The target is the thiol:disulfide interchange protein DsbA from Pseudomonas.

Target sequence: MTIRKMWQCIAITFALQLLVVGYLAYERPSVSARASVERPTSDAVLFFWYGCGHCREVERIFRAESAEQKITALLKDGEHFLKIPAPLNPTWEMHARLYYALDHLKVSSDTHWYVMNLIQDKRLHNTSRLSGSLGEIAGYVNAHNPGVMTTGDKLAADMHNPKTDAEIRAAKQLVQAVGLRGVPAMLVNKQSLIELGNGVGYHEMLPAVLKLLSSSKEAPTSHSLTAATRP

Starting binder: MTEKLEDALADIADDSSLPSFLVVELKDGTVEKGSVSLSAKNKKKIAEVFKRAFGDDIVSLKFIWNGKEIDLKPLLK

Every structure and binding outcome here is predicted from models of the complex, not measured.

## Variant 1: first helix and following loop

Asp7Glu/Ser16Thr/Pro19Leu likely makes a poorer binder than the starting design, which stays as the baseline. The substitutions lengthen an acid in the binder's first helix, then add a branch and remove a proline ring in the following loop. Neither sequence docks convincingly, so contacts cannot explain the difference.

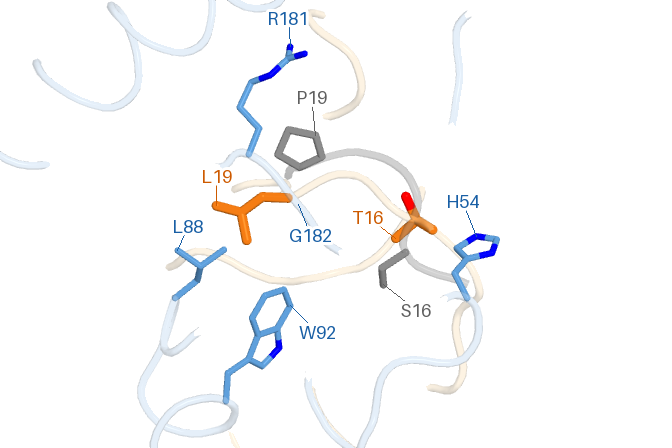
Ser16Thr and Pro19Leu near target His54, Leu88, Trp92, Arg181 and Gly182, with the old binder overlaid on the new pose, old side chains gray, new ones orange and target residues blue. These views use one predicted model apiece and draw its polar contacts as dashes; only those that persist from model to model count as bonds in the text.

## Variant 2: position 16

The sequence containing Ser16Gly is predicted to bind much more tightly, and becomes the baseline. The binder now settles into a defined pose, with the backbone of Gly16 hydrogen-bonded to target Trp49. Glycine needs little room and reaches backbone angles that serine and threonine disfavor, which may let this loop lie against the target.

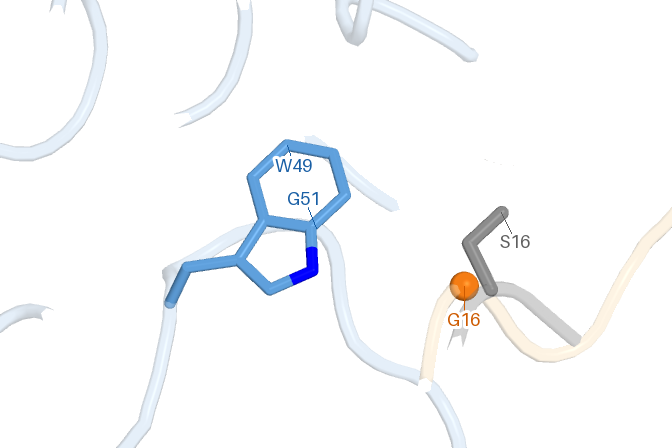
Ser16Gly beside target Trp49 and Gly51.

## Variant 3: position 14

It would seem that Asp14Asn leaves predicted affinity far lower. Binder Asp14, in the same loop, has no persistent target contact, and the asparagine only grazes target Gly51 and His125. Elsewhere, binder Glu6 and Ser20 lose backbone hydrogen bonds to target Asn126 and Asn89, and Phe21 comes off target Pro90. Perhaps the carboxylate shapes the loop or complements the target's nearby arginines.

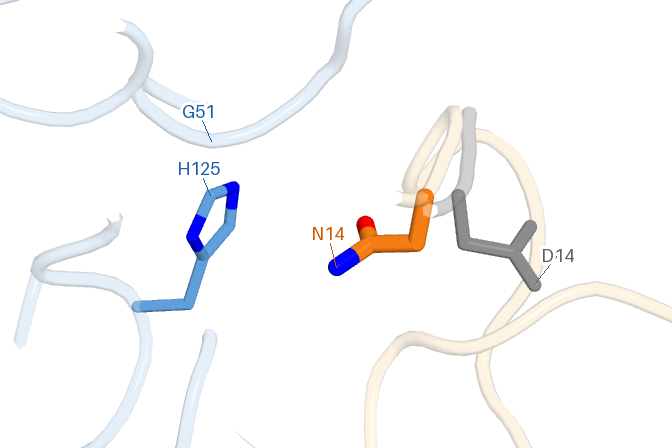
Asp14Asn near target Gly51 and His125.

## Variant 4: loop and second strand

Asp14Asn/Ser35Asp likely gives a much poorer binder, with no reliable docking. In the baseline, Ser35 on the binder's second strand rests against target Asn89 and Pro90 and hydrogen-bonds to both the side chain and backbone of Thr91. Aspartate lacks serine's donor hydroxyl, but Asp14Asn is already costly alone, so the strand's share is unclear.

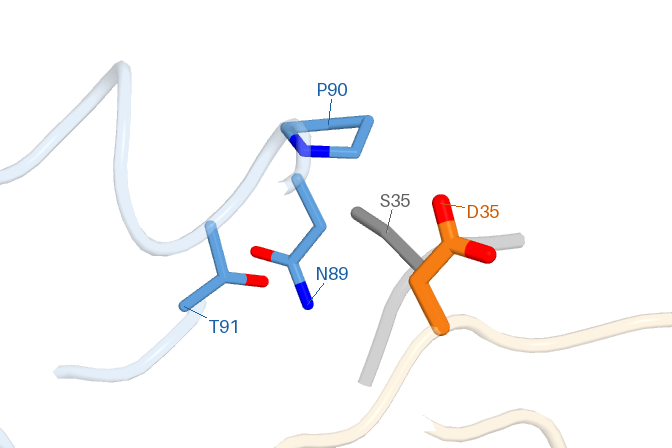
Ser35Asp with target Asn89, Pro90 and Thr91.

## Variant 5: positions 10 and 15

The sequence containing Ala10Glu/Asp15Glu is expected to bind more loosely. Helical Ala10 lies against target Arg129, while glutamate extends along Arg123 to Asn126 and forms new hydrogen bonds there. In the loop, Glu15 keeps Asp15's backbone pairing with target Gly53 but loses its hydrogen bond to His54. Binder Glu6, Asp7 and Val36 also lose backbone bonds to the target, so the local gain may come at the expense of the overall fit.

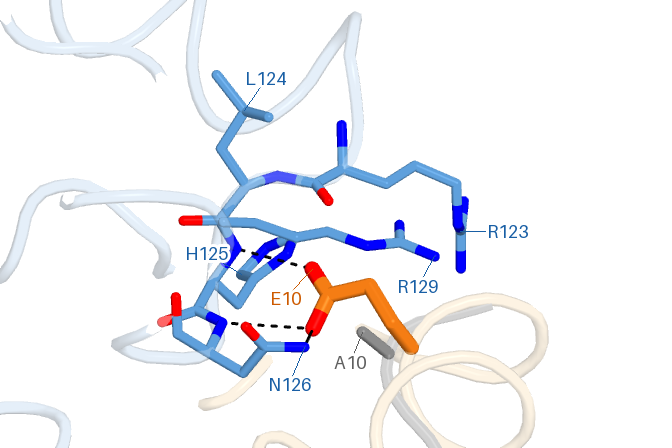
Ala10Glu with target Arg123, Leu124, His125, Asn126 and Arg129.

## Variant 6: loop and fourth strand

Asp14Asn/Asp15Gln/Lys68Glu appears to lower predicted affinity sharply. It neutralizes neighboring acids in the binder's loop and reverses a charge on its fourth strand, where Lys68 has no lasting target contact. The pose becomes uncertain, and the blame cannot be divided, though Asp14Asn is again present.

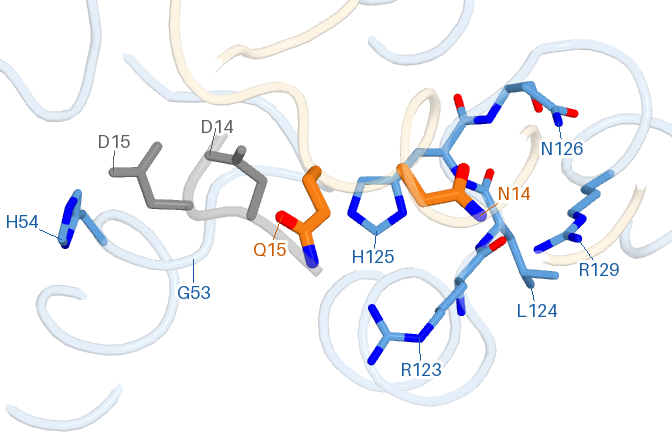
Asp14Asn and Asp15Gln, overlaid on the earlier pose, near target Gly53, His54, Arg123 and His125.

## Variant 7: position 15

Asp15Gln alone likely makes a poorer binder. The aspartate's backbone pairing with target Gly53 and its hold on His54 give way to a glancing touch on Gly51 and Gly53. Binder Asp11 gains a backbone hydrogen bond to target Arg123, apparently without compensating. The longer side chain may be awkward where the two backbones meet.

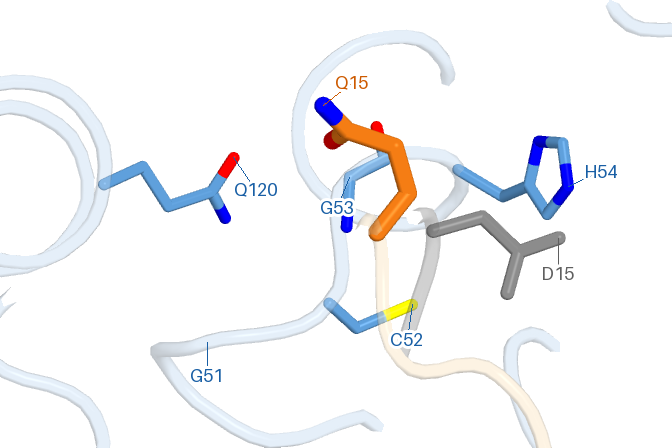
Asp15Gln near target Gly51, Cys52, Gly53 and His54.

## Variant 8: positions 15 and 35

The sequence containing Asp15Lys/Ser35Asp is predicted to bind far more loosely, and finds no dependable pose. It puts a long, positive side chain where the binder meets target Gly53 and His54, and an acid where it meets Thr91. Either could be responsible.

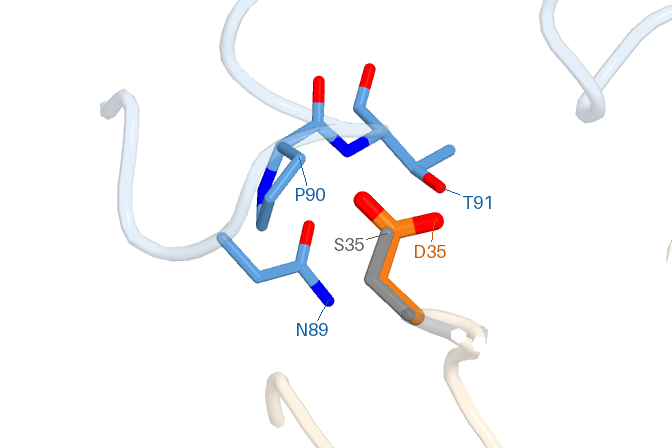
Ser35Asp, overlaid on the earlier pose, with target Asn89, Pro90 and Thr91.

## Variant 9: positions 14, 15 and 35

It would seem that Asp14Asn/Asp15Gln/Ser35Asp leaves modelled affinity much lower. Docking is again unresolved, so the binder's bonds to target Gly53, His54 and Thr91 can no longer be placed. Both loop substitutions are unfavorable individually, which leaves little to conclude about Ser35Asp.

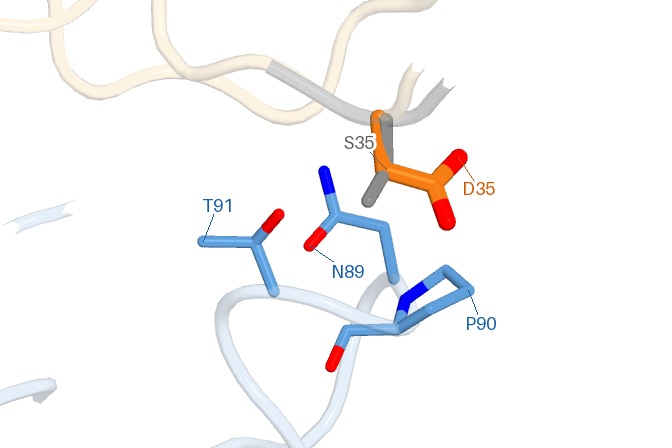
Ser35Asp near target Asn89, Pro90 and Thr91, with the variant superposed on the earlier pose.

## Variant 10: positions 10, 15 and 18

Ala10Gly/Asp15Ala/Leu18Phe likely yields a poorer binder. Gly10 trades alanine's packing on target Arg129 for a backbone hydrogen bond, and Ala15 merely brushes target Cys52 and Gly53. Further along the loop, Phe18 lies against target Arg181 and Gly182, which leucine scarcely reaches. That gain may be outweighed by the lost pairing with Gly53, or by glycine loosening the helix.

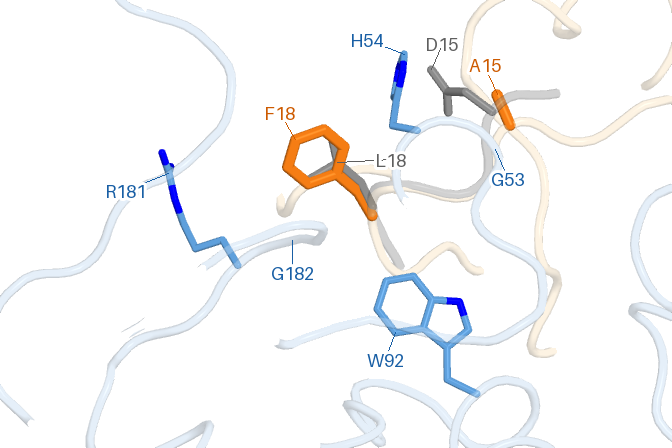
Asp15Ala and Leu18Phe with target Gly53, His54, Trp92, Arg181 and Gly182.

## Variant 11: positions 18, 36 and 52

The sequence containing Leu18Tyr/Val36Ser/Arg52Lys is predicted to bind more tightly, and all three substitutions enter the baseline. Tyr18 presses against target Arg181 and Gly182, a flat ring being well suited to an arginine and exposed backbone. Ser36 keeps valine's backbone hydrogen bond to target Asn89, and position 52, in the binder's second helix, has no consistent contact either way. The ring is the plausible contributor, but it is not tested alone.

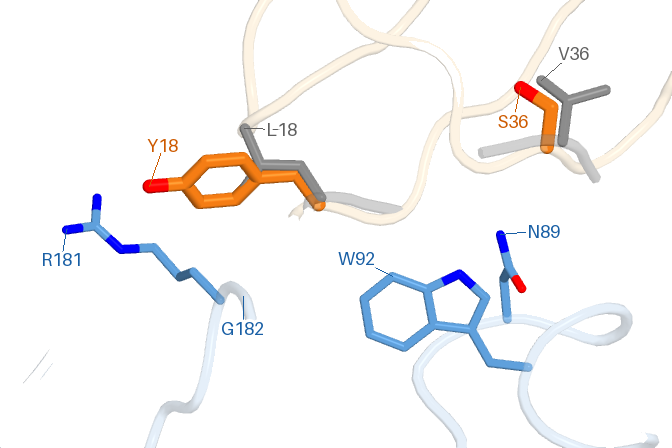
Leu18Tyr and Val36Ser with target Asn89, Trp92, Arg181 and Gly182.

## Variant 12: positions 18 and 66

Tyr18Arg/Asn66Gln seems to leave predicted affinity lower. Arginine only skims target Trp92, Arg181 and Gly182, giving up the ring's packing and bringing like charges near each other. That is the likelier cause, since neither residue at binder loop position 66 holds a contact in this comparison.

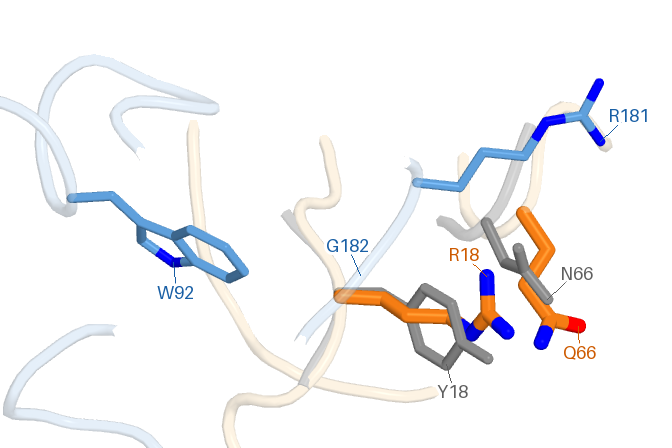
Tyr18Arg and Asn66Gln, shown with target Trp92, Arg181 and Gly182.

## Variant 13: positions 12 and 21

Ile12Phe/Phe21Gly likely makes a much poorer binder. Position 12, in the first helix, loses its backbone hydrogen bond to target Arg123, and removing the ring from the first strand ends its packing on target Asn89. Binder Asp11 gains a salt bridge to Arg123, while Asp7 loses a backbone bond to target Arg129. Such large changes in hydrophobic bulk may also disturb the binder's own fold.

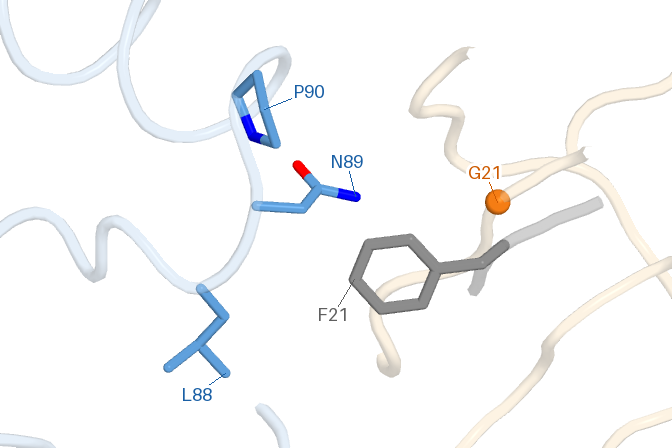
Phe21Gly beside target Leu88, Asn89 and Pro90.

## Variant 14: position 37

The sequence containing Ser37Lys is expected to bind much more loosely. This loop serine sits against target Trp49. Lysine keeps that contact, reaches target His125 and hydrogen-bonds to the backbone of Gly51, yet binder Ala10 and Ile12 lose backbone bonds to target Arg123, as does Ser36 to Asn89. The long side chain seems to wedge into the interface and displace its surroundings.

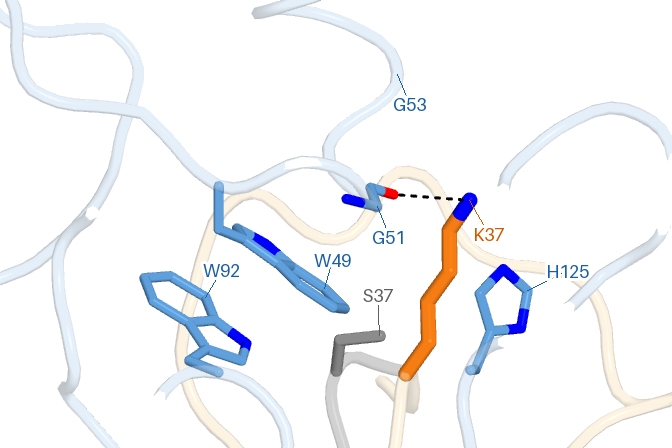
Ser37Lys among target Trp49, Gly51, Gly53, Trp92 and His125.

## Variant 15: positions 13 and 15

It would seem that Ala13Asp/Asp15Gly leaves predicted affinity higher, and both join the baseline. Where Ala13 hardly meets target Arg123, Asp13 makes a backbone hydrogen bond to it and lies against His125. Gly15 gives up target His54 but keeps the backbone pairing with Gly53. Binder Asp11 also bonds to Arg123, while Ala10 releases it and Glu6 and Asp7 let go of target Asn126. A more pliable loop may seat the new acid by this basic patch, though the two effects cannot be separated.

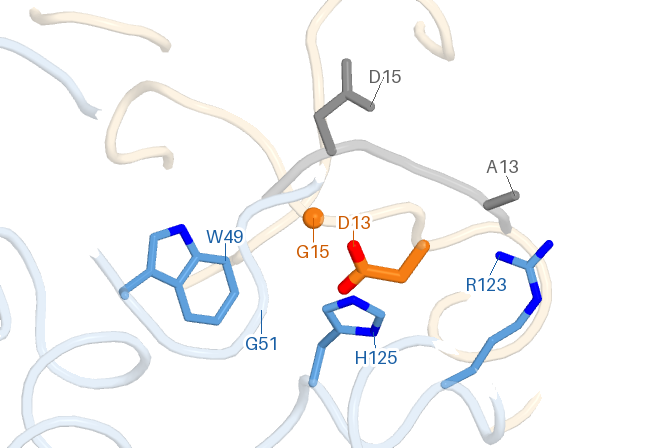
Ala13Asp and Asp15Gly near target Trp49, Gly51, Arg123 and His125, with the old binder overlaid on the new pose.

## Variant 16: helix and loop

Ala10Ile/Gly15Asp likely gives a far poorer binder. Ile10 adds contacts with target Arg123 and His125, and Asp15 recovers the hydrogen bond to target His54, but the pose shifts. New bonds form to target Asn126, Ser128 and Trp92, while binder Asp13 loses Arg123 and His125, and Asp7 loses its backbone bond to Arg129. Added bulk at either position could be pushing Asp13 out of place.

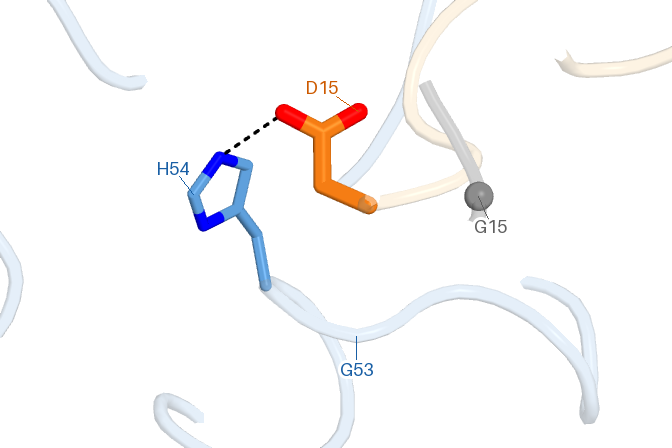
Gly15Asp with target Gly53 and His54, the old binder superposed on the new pose.

## Variant 17: loop and strand

The sequence containing Asp14Asn/Gly15Gln/Ser35Asp is predicted to bind far more loosely. Locally, little is lost: position 14 still only grazes the target, Gln15 keeps target Gly53 and adds packing on His54, and Asp35 retains the hydrogen bonds to Thr91. However, binder Asp13 detaches from target Arg123 and His125, and Ser20 from Asn89. The Ser20 loss echoes Asp14Asn alone, suggesting an indirect effect through the loop.

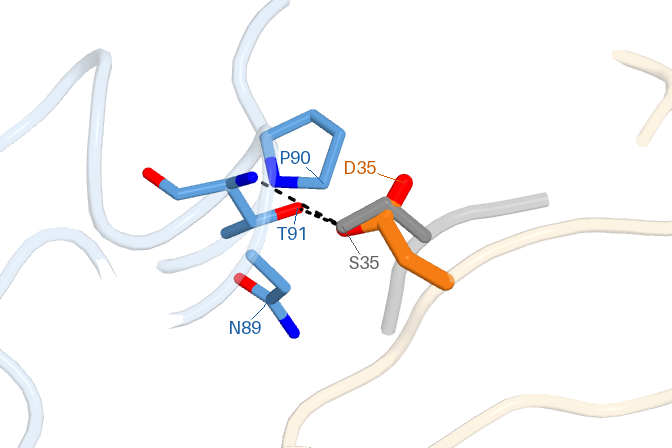
Ser35Asp against target Asn89, Pro90 and Thr91.

## What the target asks of a binder

The best design is variant 15, which carries Ala13Asp/Asp15Gly/Ser16Gly/Leu18Tyr/Val36Ser/Arg52Lys. It has a confidently modelled interface and is predicted to bind far better than the start.

Final binder: MTEKLEDALADIDDGGSYPSFLVVELKDGTVEKGSSSLSAKNKKKIAEVFKKAFGDDIVSLKFIWNGKEIDLKPLLK

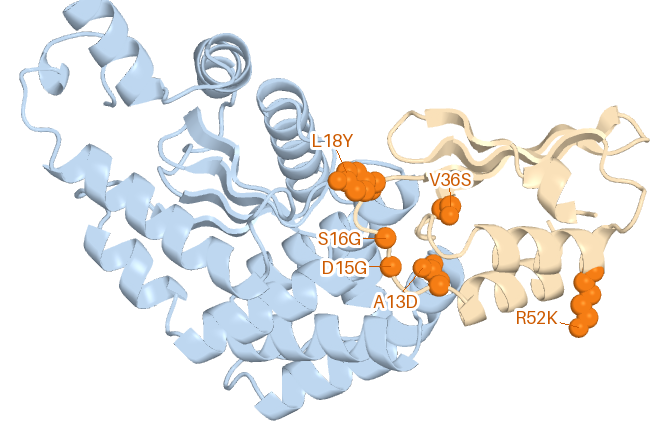
The final complex, with the target pale blue, the binder pale orange and side chains that differ from the start as orange spheres.

The predictions favor a binder loop that meets the target through its backbone: Gly15 with target Gly53, Gly16 with Trp49, and Ser17 with Val183. Glycine at 16 is the clearest single gain. Ahead of it they favor an acidic stretch, with binder Asp7 and Asp11 salt-bridged to target Arg129, a small Ala10 between them, Asp13 at target Arg123 and His125, and Asp14 retained despite its faint contacts.

Beyond the glycines, the favored design sets an aromatic ring at 18 on target Arg181 and Gly182, with binder Asn66 also bonding to Arg181. Binder Pro19 nestles against target Leu88, Asn89 and Trp92, and Phe21 covers Asn89 and Pro90. Small serines complete the surface, with 20 and 36 bonding through their backbones to target Asn89, 35 bonding to Thr91, and 37 resting on Trp49.

The predictions argue most directly against asparagine at 14, glutamine at 15 and lysine at 37. Larger residues at 10, arginine at 18, glycine at 21 and aspartate at 35 are also suspect, though seen only in combinations. On this target, a longer side chain that adds local contacts often does so while backbone hydrogen bonds are lost elsewhere.